# Designing a minibinder against a putative pterin-4-alpha-carbinolamine dehydratase

The target was a putative pterin-4-alpha-carbinolamine dehydratase from Neisseriaceae.

Target sequence: MKLTELECRAGAPRLGAVELDDLLDALPEWALDGDAITREYRFADYYRTIAFVNALAWIAHQADHHPDLSVHYNRVVVRFGTHDAGGVTLNDLICAARCDALLEHAA

Starting binder: GSDDDDDDGVYIHINLRELFENSGGNAAEFFRKLFKQLLELAREMGVDDEEELEKFWMSNLKKYLRDLFAR

Backbone model:
């Protein structure tokens, strides 16, 4: 099952360590960082950077699941976690996969 | 450390959940406030044409809003 084909759901539980590790195989650019997953996206200029942030914000809005960002001139560090669940949920992985899919359209 | 951060003095941290909540759950206000923060970063980097940057942002936003409201 592709992560991007799944729908985010309110109240998703925290994933167990084994299941999370297995699912992260589908997200090789994302790394576990404490109770969250994180990835850095790099861009050629600020226009591409903010275009990515614009699209990412739509993903978050539609999913009602919002990440933390560190925005630099030419890169964005995205951090997904689910505070109410105390860790990473399937919603974090779905949204991460949707963000990665944005790069396929930019090509 | 050995990491002299040539670009580390210019970035912003954005908690998108908090920004959305501070916008009263209003999508238009959320995106407006988000751009305002990104514009502050552009100013720190010396971007000369803020109007062009805003037009670019709005063009991307209108594309997504049109798709959303057309459905």
């Amino acid at each position: 099952m592709k992560l991007t084909e799944l729908e985010c759901r309110a109240g998703a539980p925290r994933l167990g360590a084994v299941e999370l590790d297995d699912l992260l195989d589908a997200l090789p650019e994302w790394a576990l960082d404490g109770d969250a997953i994180t990835r850095e996206y790099r861009f050629a200029d600020y226009y591409r950077t903010i275009a990515f942030v614009n699209a990412l914000a739509w993903i978050a809005h539609q999913a009602d699941h919002h990440p933390d960002l560190s925005v630099h001139y030419n890169r964005v560090v995205v951090r997904f976690g689910t505070h109410d669940a105390g860790g990473v949920t399937l919603n974090d992985l779905i949204c991460a996969a949707r963000c990665d899919a944005l790069l396929e359209h930019a090509a | 450390g050995s990491d002299d951060d040539d670009d580390d003095g210019v970035y912003i941290h954005i908690n998108l959940r908090e920004l959305f909540e501070n916008s009263g759950g209003n999508a238009a206000e959320f995106f407006r406030k988000l751009f305002k923060q990104l514009l502050e970063l552009a100013r720190e980097m010396g971007v000369d044409d803020e109007e062009e940057l805003e037009k670019f942002w709005m063009s991307n936003l209108k594309k997504y809003l049109r798709d959303l409201f057309a459905r």

Every structure and change in binding described here was computed, not measured.

## Candidate 1: I12→N, A42→I, F56→L, L61→Q

The binder's strand residue I12 touched target V71, and A42 in helix 2 met target Y46. In helix 3, F56 covered target Y47, I50 and A51, while L61 met target W58.

Predicted affinity fell sharply. N12 kept its backbone hydrogen bond but lost its packing, and L56 no longer reached target I50, suggesting that less hydrophobic surface was buried.

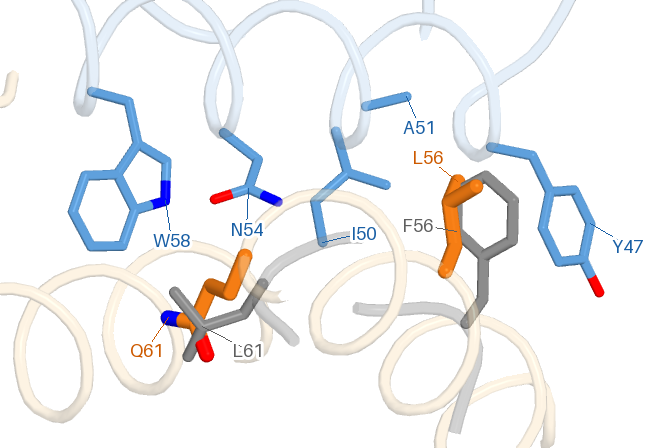
F56→L and L61→Q near target I50 and W58, with old side chains gray, new ones orange and target residues blue. In every panel, a dashed line is a polar contact in that particular model; a bond that most other predictions lack is treated as absent in the text.

## Candidate 2: V10→I, I14→V, F30→A, L53→M

Binder V10 grazed target H72, and I14 paired with the backbone of target L69. F30 in helix 2 touched target A57, and L53 in helix 3 met target Y46, Y47 and I50.

This was a poorer predicted binder. A30 lost contact and M53 missed target Y47, which probably outweighed V14's added packing against target L69.

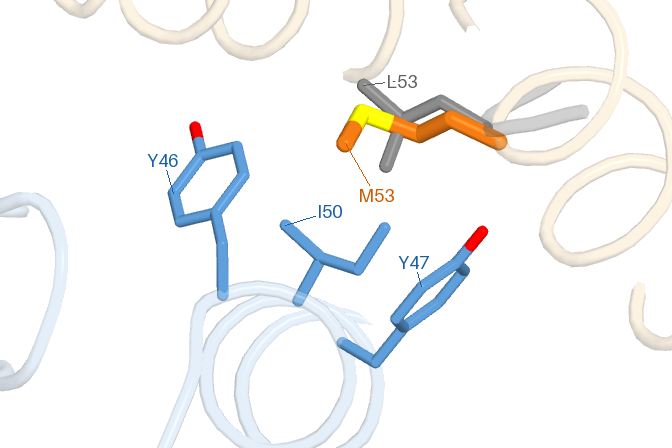
L53→M beside target Y46, Y47 and I50.

## Candidate 3: V10→L, I12→V, D49→F, E52→Y

Binder loop residues V10 and D49 brushed target H72 and Y47, respectively. I12 lay against target V71, and E52 in helix 3 against target Y47.

The predicted effect was strongly negative. Y52 reached target I50, but neighboring binder L53 lost all its target contacts, perhaps displaced by the ring.

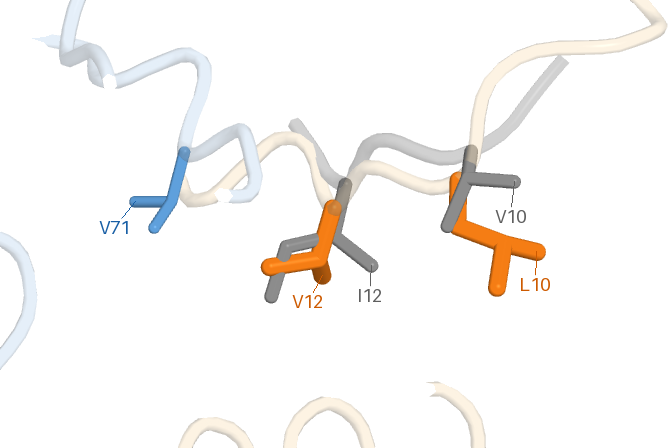
I12→V and V10→L with target V71.

## Candidate 4: H13→L, F31→S, L34→W, L65→M

Binder H13 contacted target D68 and L69. In helix 2, F31 covered target A57 and W58, and L34 met target V53. L65 in helix 3 also touched target W58.

The candidate was expected to be a much weaker binder, and no reliable complex emerged. Serine may have removed useful packing while tryptophan crowded a leucine-sized space.

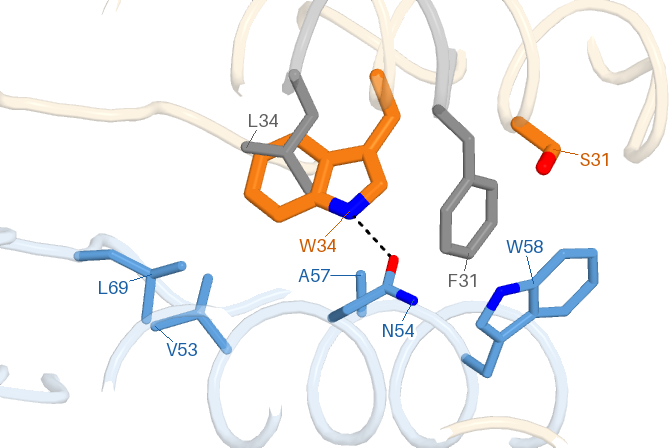
L34→W and F31→S near target V53, A57 and W58.

## Candidate 5: N15→A, F30→L, L34→A, L53→Q

Binder N15 skimmed target P67 and D68, while F30, L34 and L53 lined the target helix from Y46 to A57.

Predicted affinity fell steeply, leaving the binder's placement uncertain. Shrinking two hydrophobic side chains and making another polar plausibly undermined this face.

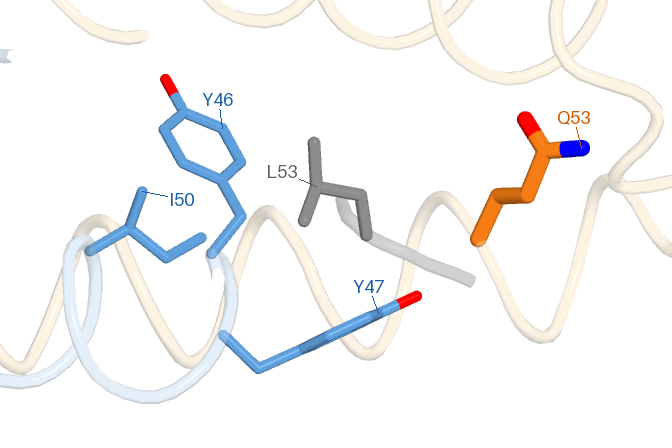
L53→Q, overlaid on the earlier pose, beside target Y46, Y47 and I50.

## Candidate 6: I12→M, L41→V, M45→N, F56→T

In helix 2, binder L41 touched target Y46, V71 and H72, and M45 met target Y73. I12 rested on target V71, and F56 on the patch around target I50.

The predicted effect was negative. V41 retained only target Y46, M12 kept only its backbone bond, and T56 made no lasting contact, so thinner packing was the likely cause.

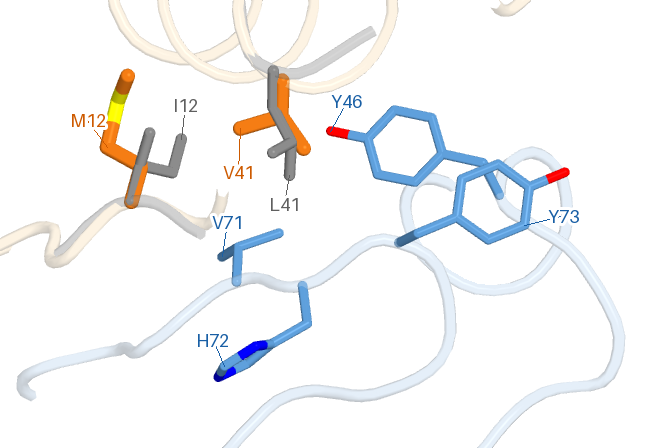
L41→V and I12→M near target Y46, V71 and H72.

## Candidate 7: G25→R, L61→N, Y64→Q, L68→Y

Binder G25 sat in a loop without a steady partner. L61, Y64 and L68 in helix 3 surrounded target W58.

Predicted affinity rose, and this became the running best. R25 formed a salt bridge with target D64, N61 hydrogen-bonded to target N54 and W58, and Y68 met target Q62. Q64 preserved tyrosine's contacts. Pairing these polar target groups probably helped, though no single substitution could be credited.

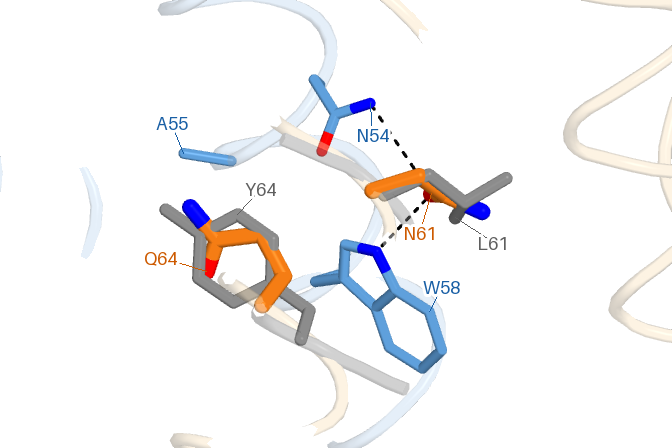
Y64→Q and L61→N beside target N54, A55 and W58.

## Candidate 8: L16→K, F56→M, N60→D, Y68→H

Binder L16 in helix 1 nestled against target H66, P67 and L69. F56, N60 and Y68 followed the target helix from Y47 to Q62.

The result was a far poorer predicted binder with no dependable pose. Burying lysine's charge at position 16 may have been costly.

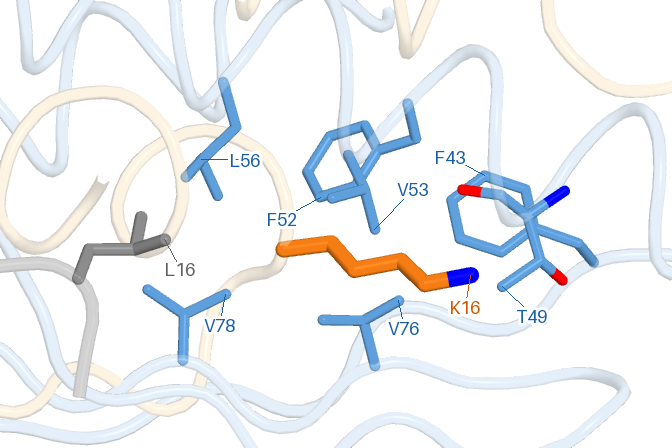
L16→K, overlaid on the earlier pose, with target F52, V53 and L56.

## Candidate 9: G1→A, L41→Y, F56→Y, N60→E

Binder G1 had no steady partner. L41 touched target Y46, V71 and H72, F56 covered the target I50 patch, and N60 met target A51 and N54.

Predicted affinity was essentially unchanged, so the running best stayed. Y41 traded target V71 for packing and a hydrogen bond with target Y73, Y56 kept its patch, and E60 lost target N54. Gains and losses apparently balanced.

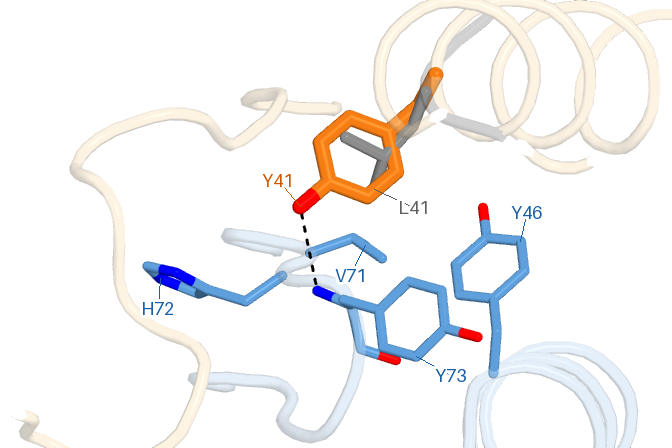
L41→Y among target Y46, V71, H72 and Y73.

## Candidate 10: D5→S, D8→E, R17→H, L34→R

In the binder's acidic tail, D5 was unpartnered and D8 grazed target R75. R17 touched target H66, and L34 met target V53.

The predicted effect was severely negative, with no trustworthy placement. Charged arginine would be a poor match for the target's valine, although the other substitutions may have contributed.

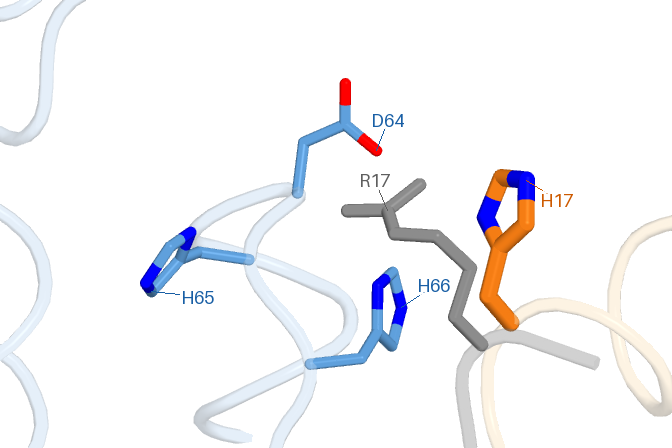
R17→H near target D64, H65 and H66.

## Candidate 11: D5→N, I12→F, F31→Y, F56→Y

Binder D5 was unpartnered, I12 met target V71, F31 covered target A57 and W58, and F56 covered target Y47, I50 and A51.

Predicted affinity fell. Y31 gained a hydrogen bond to the backbone of target W58, but binder N61 lost its bond to that residue and Y56 lost target A51. The extra bulk may have shifted the fit.

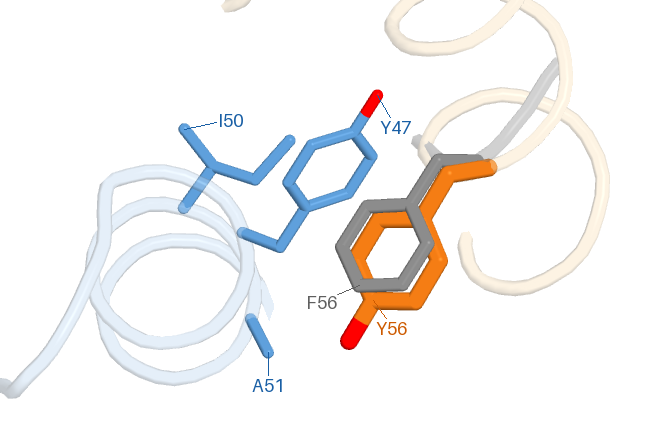
F56→Y beside target Y47, I50 and A51.

## Candidate 12: D4→L, L53→F, Q64→F, L65→M

Binder D4 made no lasting contact. L53 touched target Y46, Y47 and I50, while Q64 and L65 flanked target W58.

This candidate was expected to be a weaker binder. F53 and M65 kept their partners, but F64 left target W58 and reached target A51 and N54. Contacts elsewhere both came and went, offering no clear explanation.

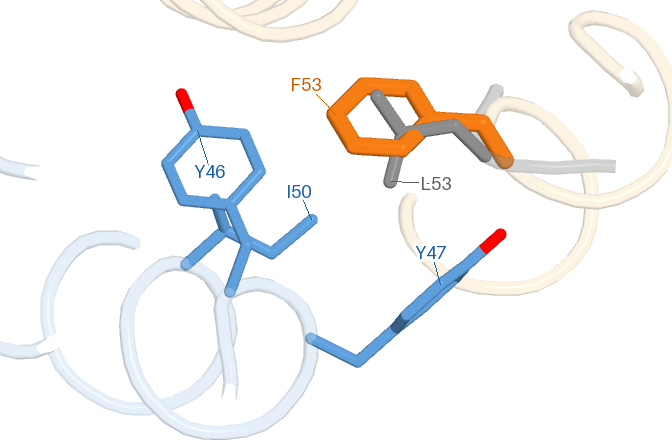
L53→F against target Y46, Y47 and I50.

## Candidate 13: H13→K, F30→Y, F31→M, N60→E

Binder H13 touched target D68, and N60 met target A51 and N54. F30 and F31 shared target A57, with F31 also reaching target W58.

This was a better predicted binder and became the running best. Y30 hydrogen-bonded to the backbone of target A57, and flexible M31 added target N54, while K13 and E60 lost contacts. The helix 2 pair offered a plausible explanation, but was not tested alone.

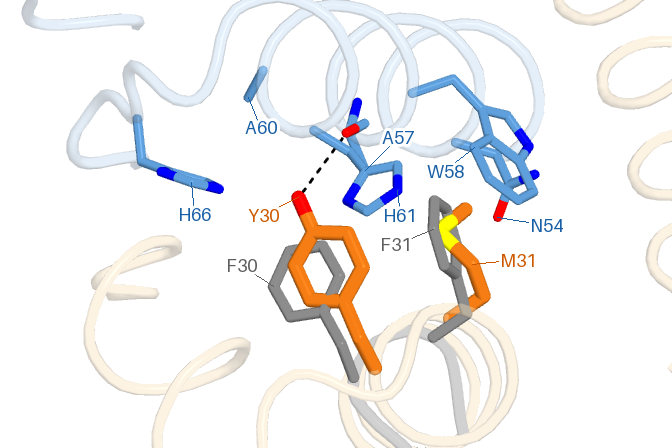
F31→M and F30→Y near target N54, A57 and W58.

## Candidate 14: L16→Y, A27→E, M31→S, A42→M

Binder L16 now touched target A57 as well as H66, P67 and L69. In helix 2, A27 and M31 bordered target W58, and A42 met target Y46.

Predicted affinity fell heavily, and the complex could not be modelled reliably. Tyrosine may have overfilled leucine's site while serine gave up methionine's packing.

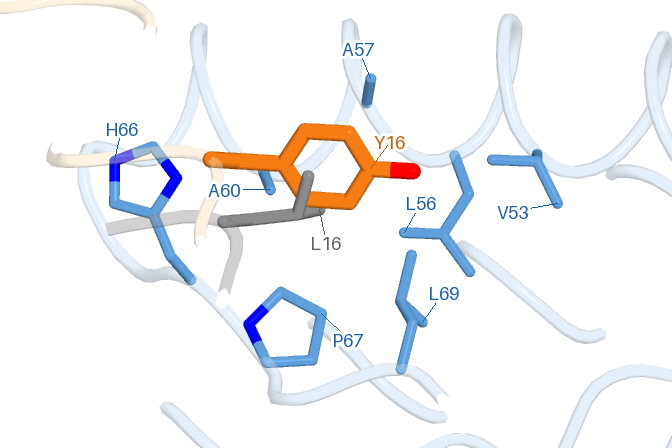
L16→Y among target A57, H66, P67 and L69.

## Candidate 15: L16→F, A27→K, A42→R, E60→N

Binder L16 occupied the site beside target P67. A27 faced target W58 and H61, A42 faced target Y46, and E60 touched target A51.

A much weaker binder was expected, and its orientation was unresolved. Enlarging three closely packed side chains probably caused crowding.

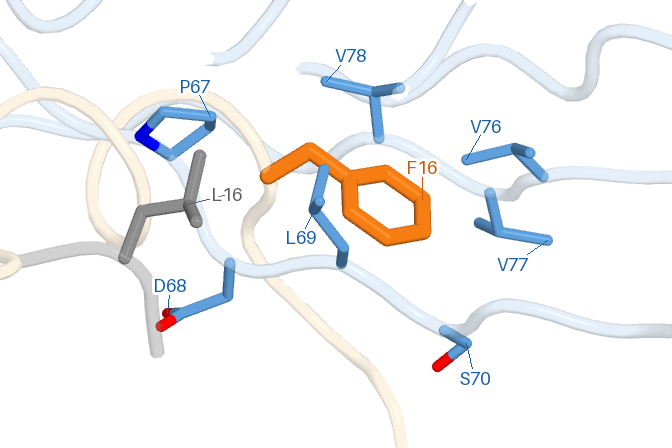
L16→F, overlaid on the earlier pose, near target P67, D68 and L69.

## Candidate 16: I12→M, F20→P, D48→T, Y68→F

Binder I12 met target V71, and F20 in helix 1 met target H61. Loop residue D48 was unpartnered, and Y68 now only brushed target W58 and Q62.

The predicted effect was strongly negative, with no convincing pose. Proline lacks a backbone amide hydrogen and may have disrupted helix 1.

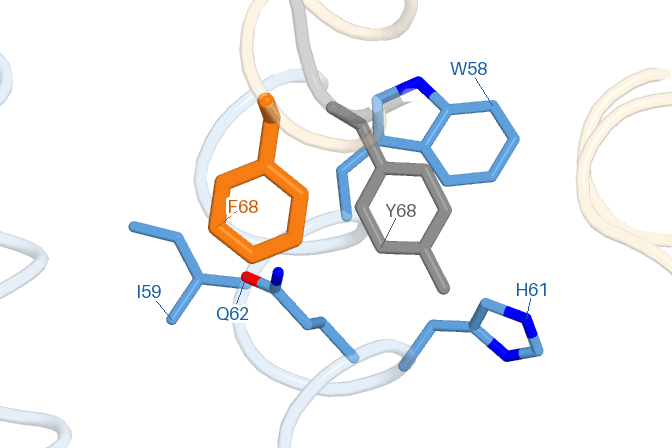
Y68→F, overlaid on the earlier pose, near target W58 and Q62.

## Candidate 17: Y11→E, L16→M, Y30→L, E60→S

Binder Y11 touched target H72, L16 and Y30 shared target A57, and E60 met target A51.

Predicted affinity fell. E11 hydrogen-bonded to target S70 and M16 added target L56, but L30 lost tyrosine's packing and hydrogen bond, which possibly mattered more.

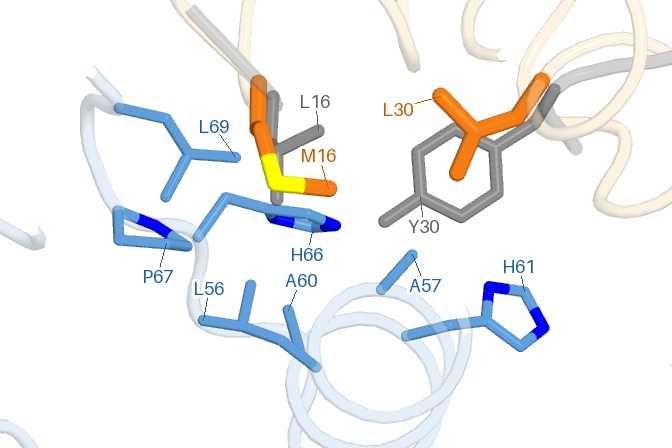
L16→M and Y30→L near target L56, A57 and P67.

## Candidate 18: N15→H, F20→L, A27→W, A42→T

Binder N15 hydrogen-bonded to target D68, F20 and A27 touched target H61, and A42 met target Y46.

This was a far poorer predicted binder. W27 added target A57 and T42 hydrogen-bonded to target Y46, but L20 made only faint contact and L16 lost target A57 and H66. Tryptophan may have pushed helix 1 aside.

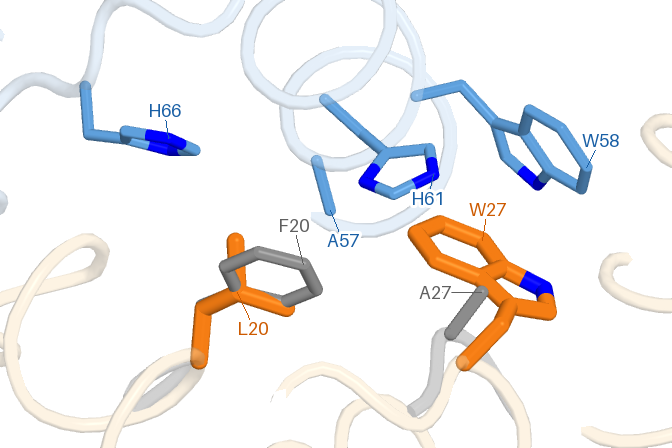
A27→W and F20→L near target A57, W58, H61 and H66.

## What the predictions favored

Candidate 13 was the best overall, adding H13→K, F30→Y, F31→M and N60→E to the inherited G25→R, L61→N, Y64→Q and L68→Y.

Final binder: GSDDDDDDGVYIKINLRELFENSGRNAAEYMRKLFKQLLELAREMGVDDEEELEKFWMSENKKQLRDYFAR

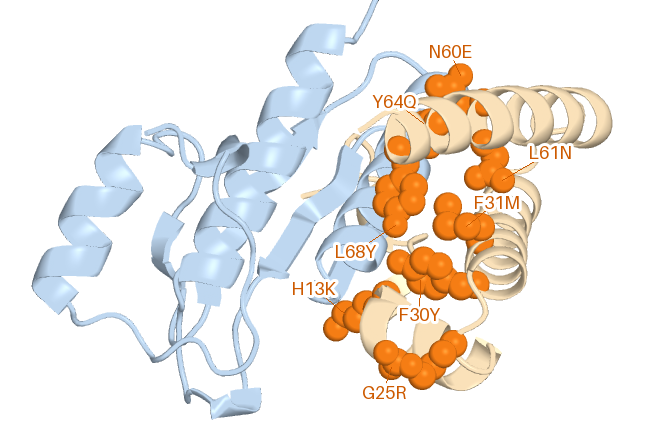
The final complex, with the target pale blue, the binder pale orange and side chains that differ from the start as orange spheres.

The predictions favored a binder whose I12, I14 and L16 made backbone hydrogen bonds to target V71, L69 and P67. Alongside them, leucines at binder positions 34, 38, 41 and 53 and an aromatic ring at 56 covered the hydrophobic surface around target Y46, Y47, I50 and V53. Around target N54, A57 and W58, they favored hydrogen-bonding side chains at binder positions 30, 61 and 64, supported by hydrophobic M31 and L65.

Because substitutions came in groups, the lessons for single positions remained inferences. Predicted affinity fell whenever a candidate replaced binder I12, L16, L34 or L53, enlarged A27 or A42, shrank the ring at position 30 to an aliphatic side chain, or placed serine at 31 or proline at 20.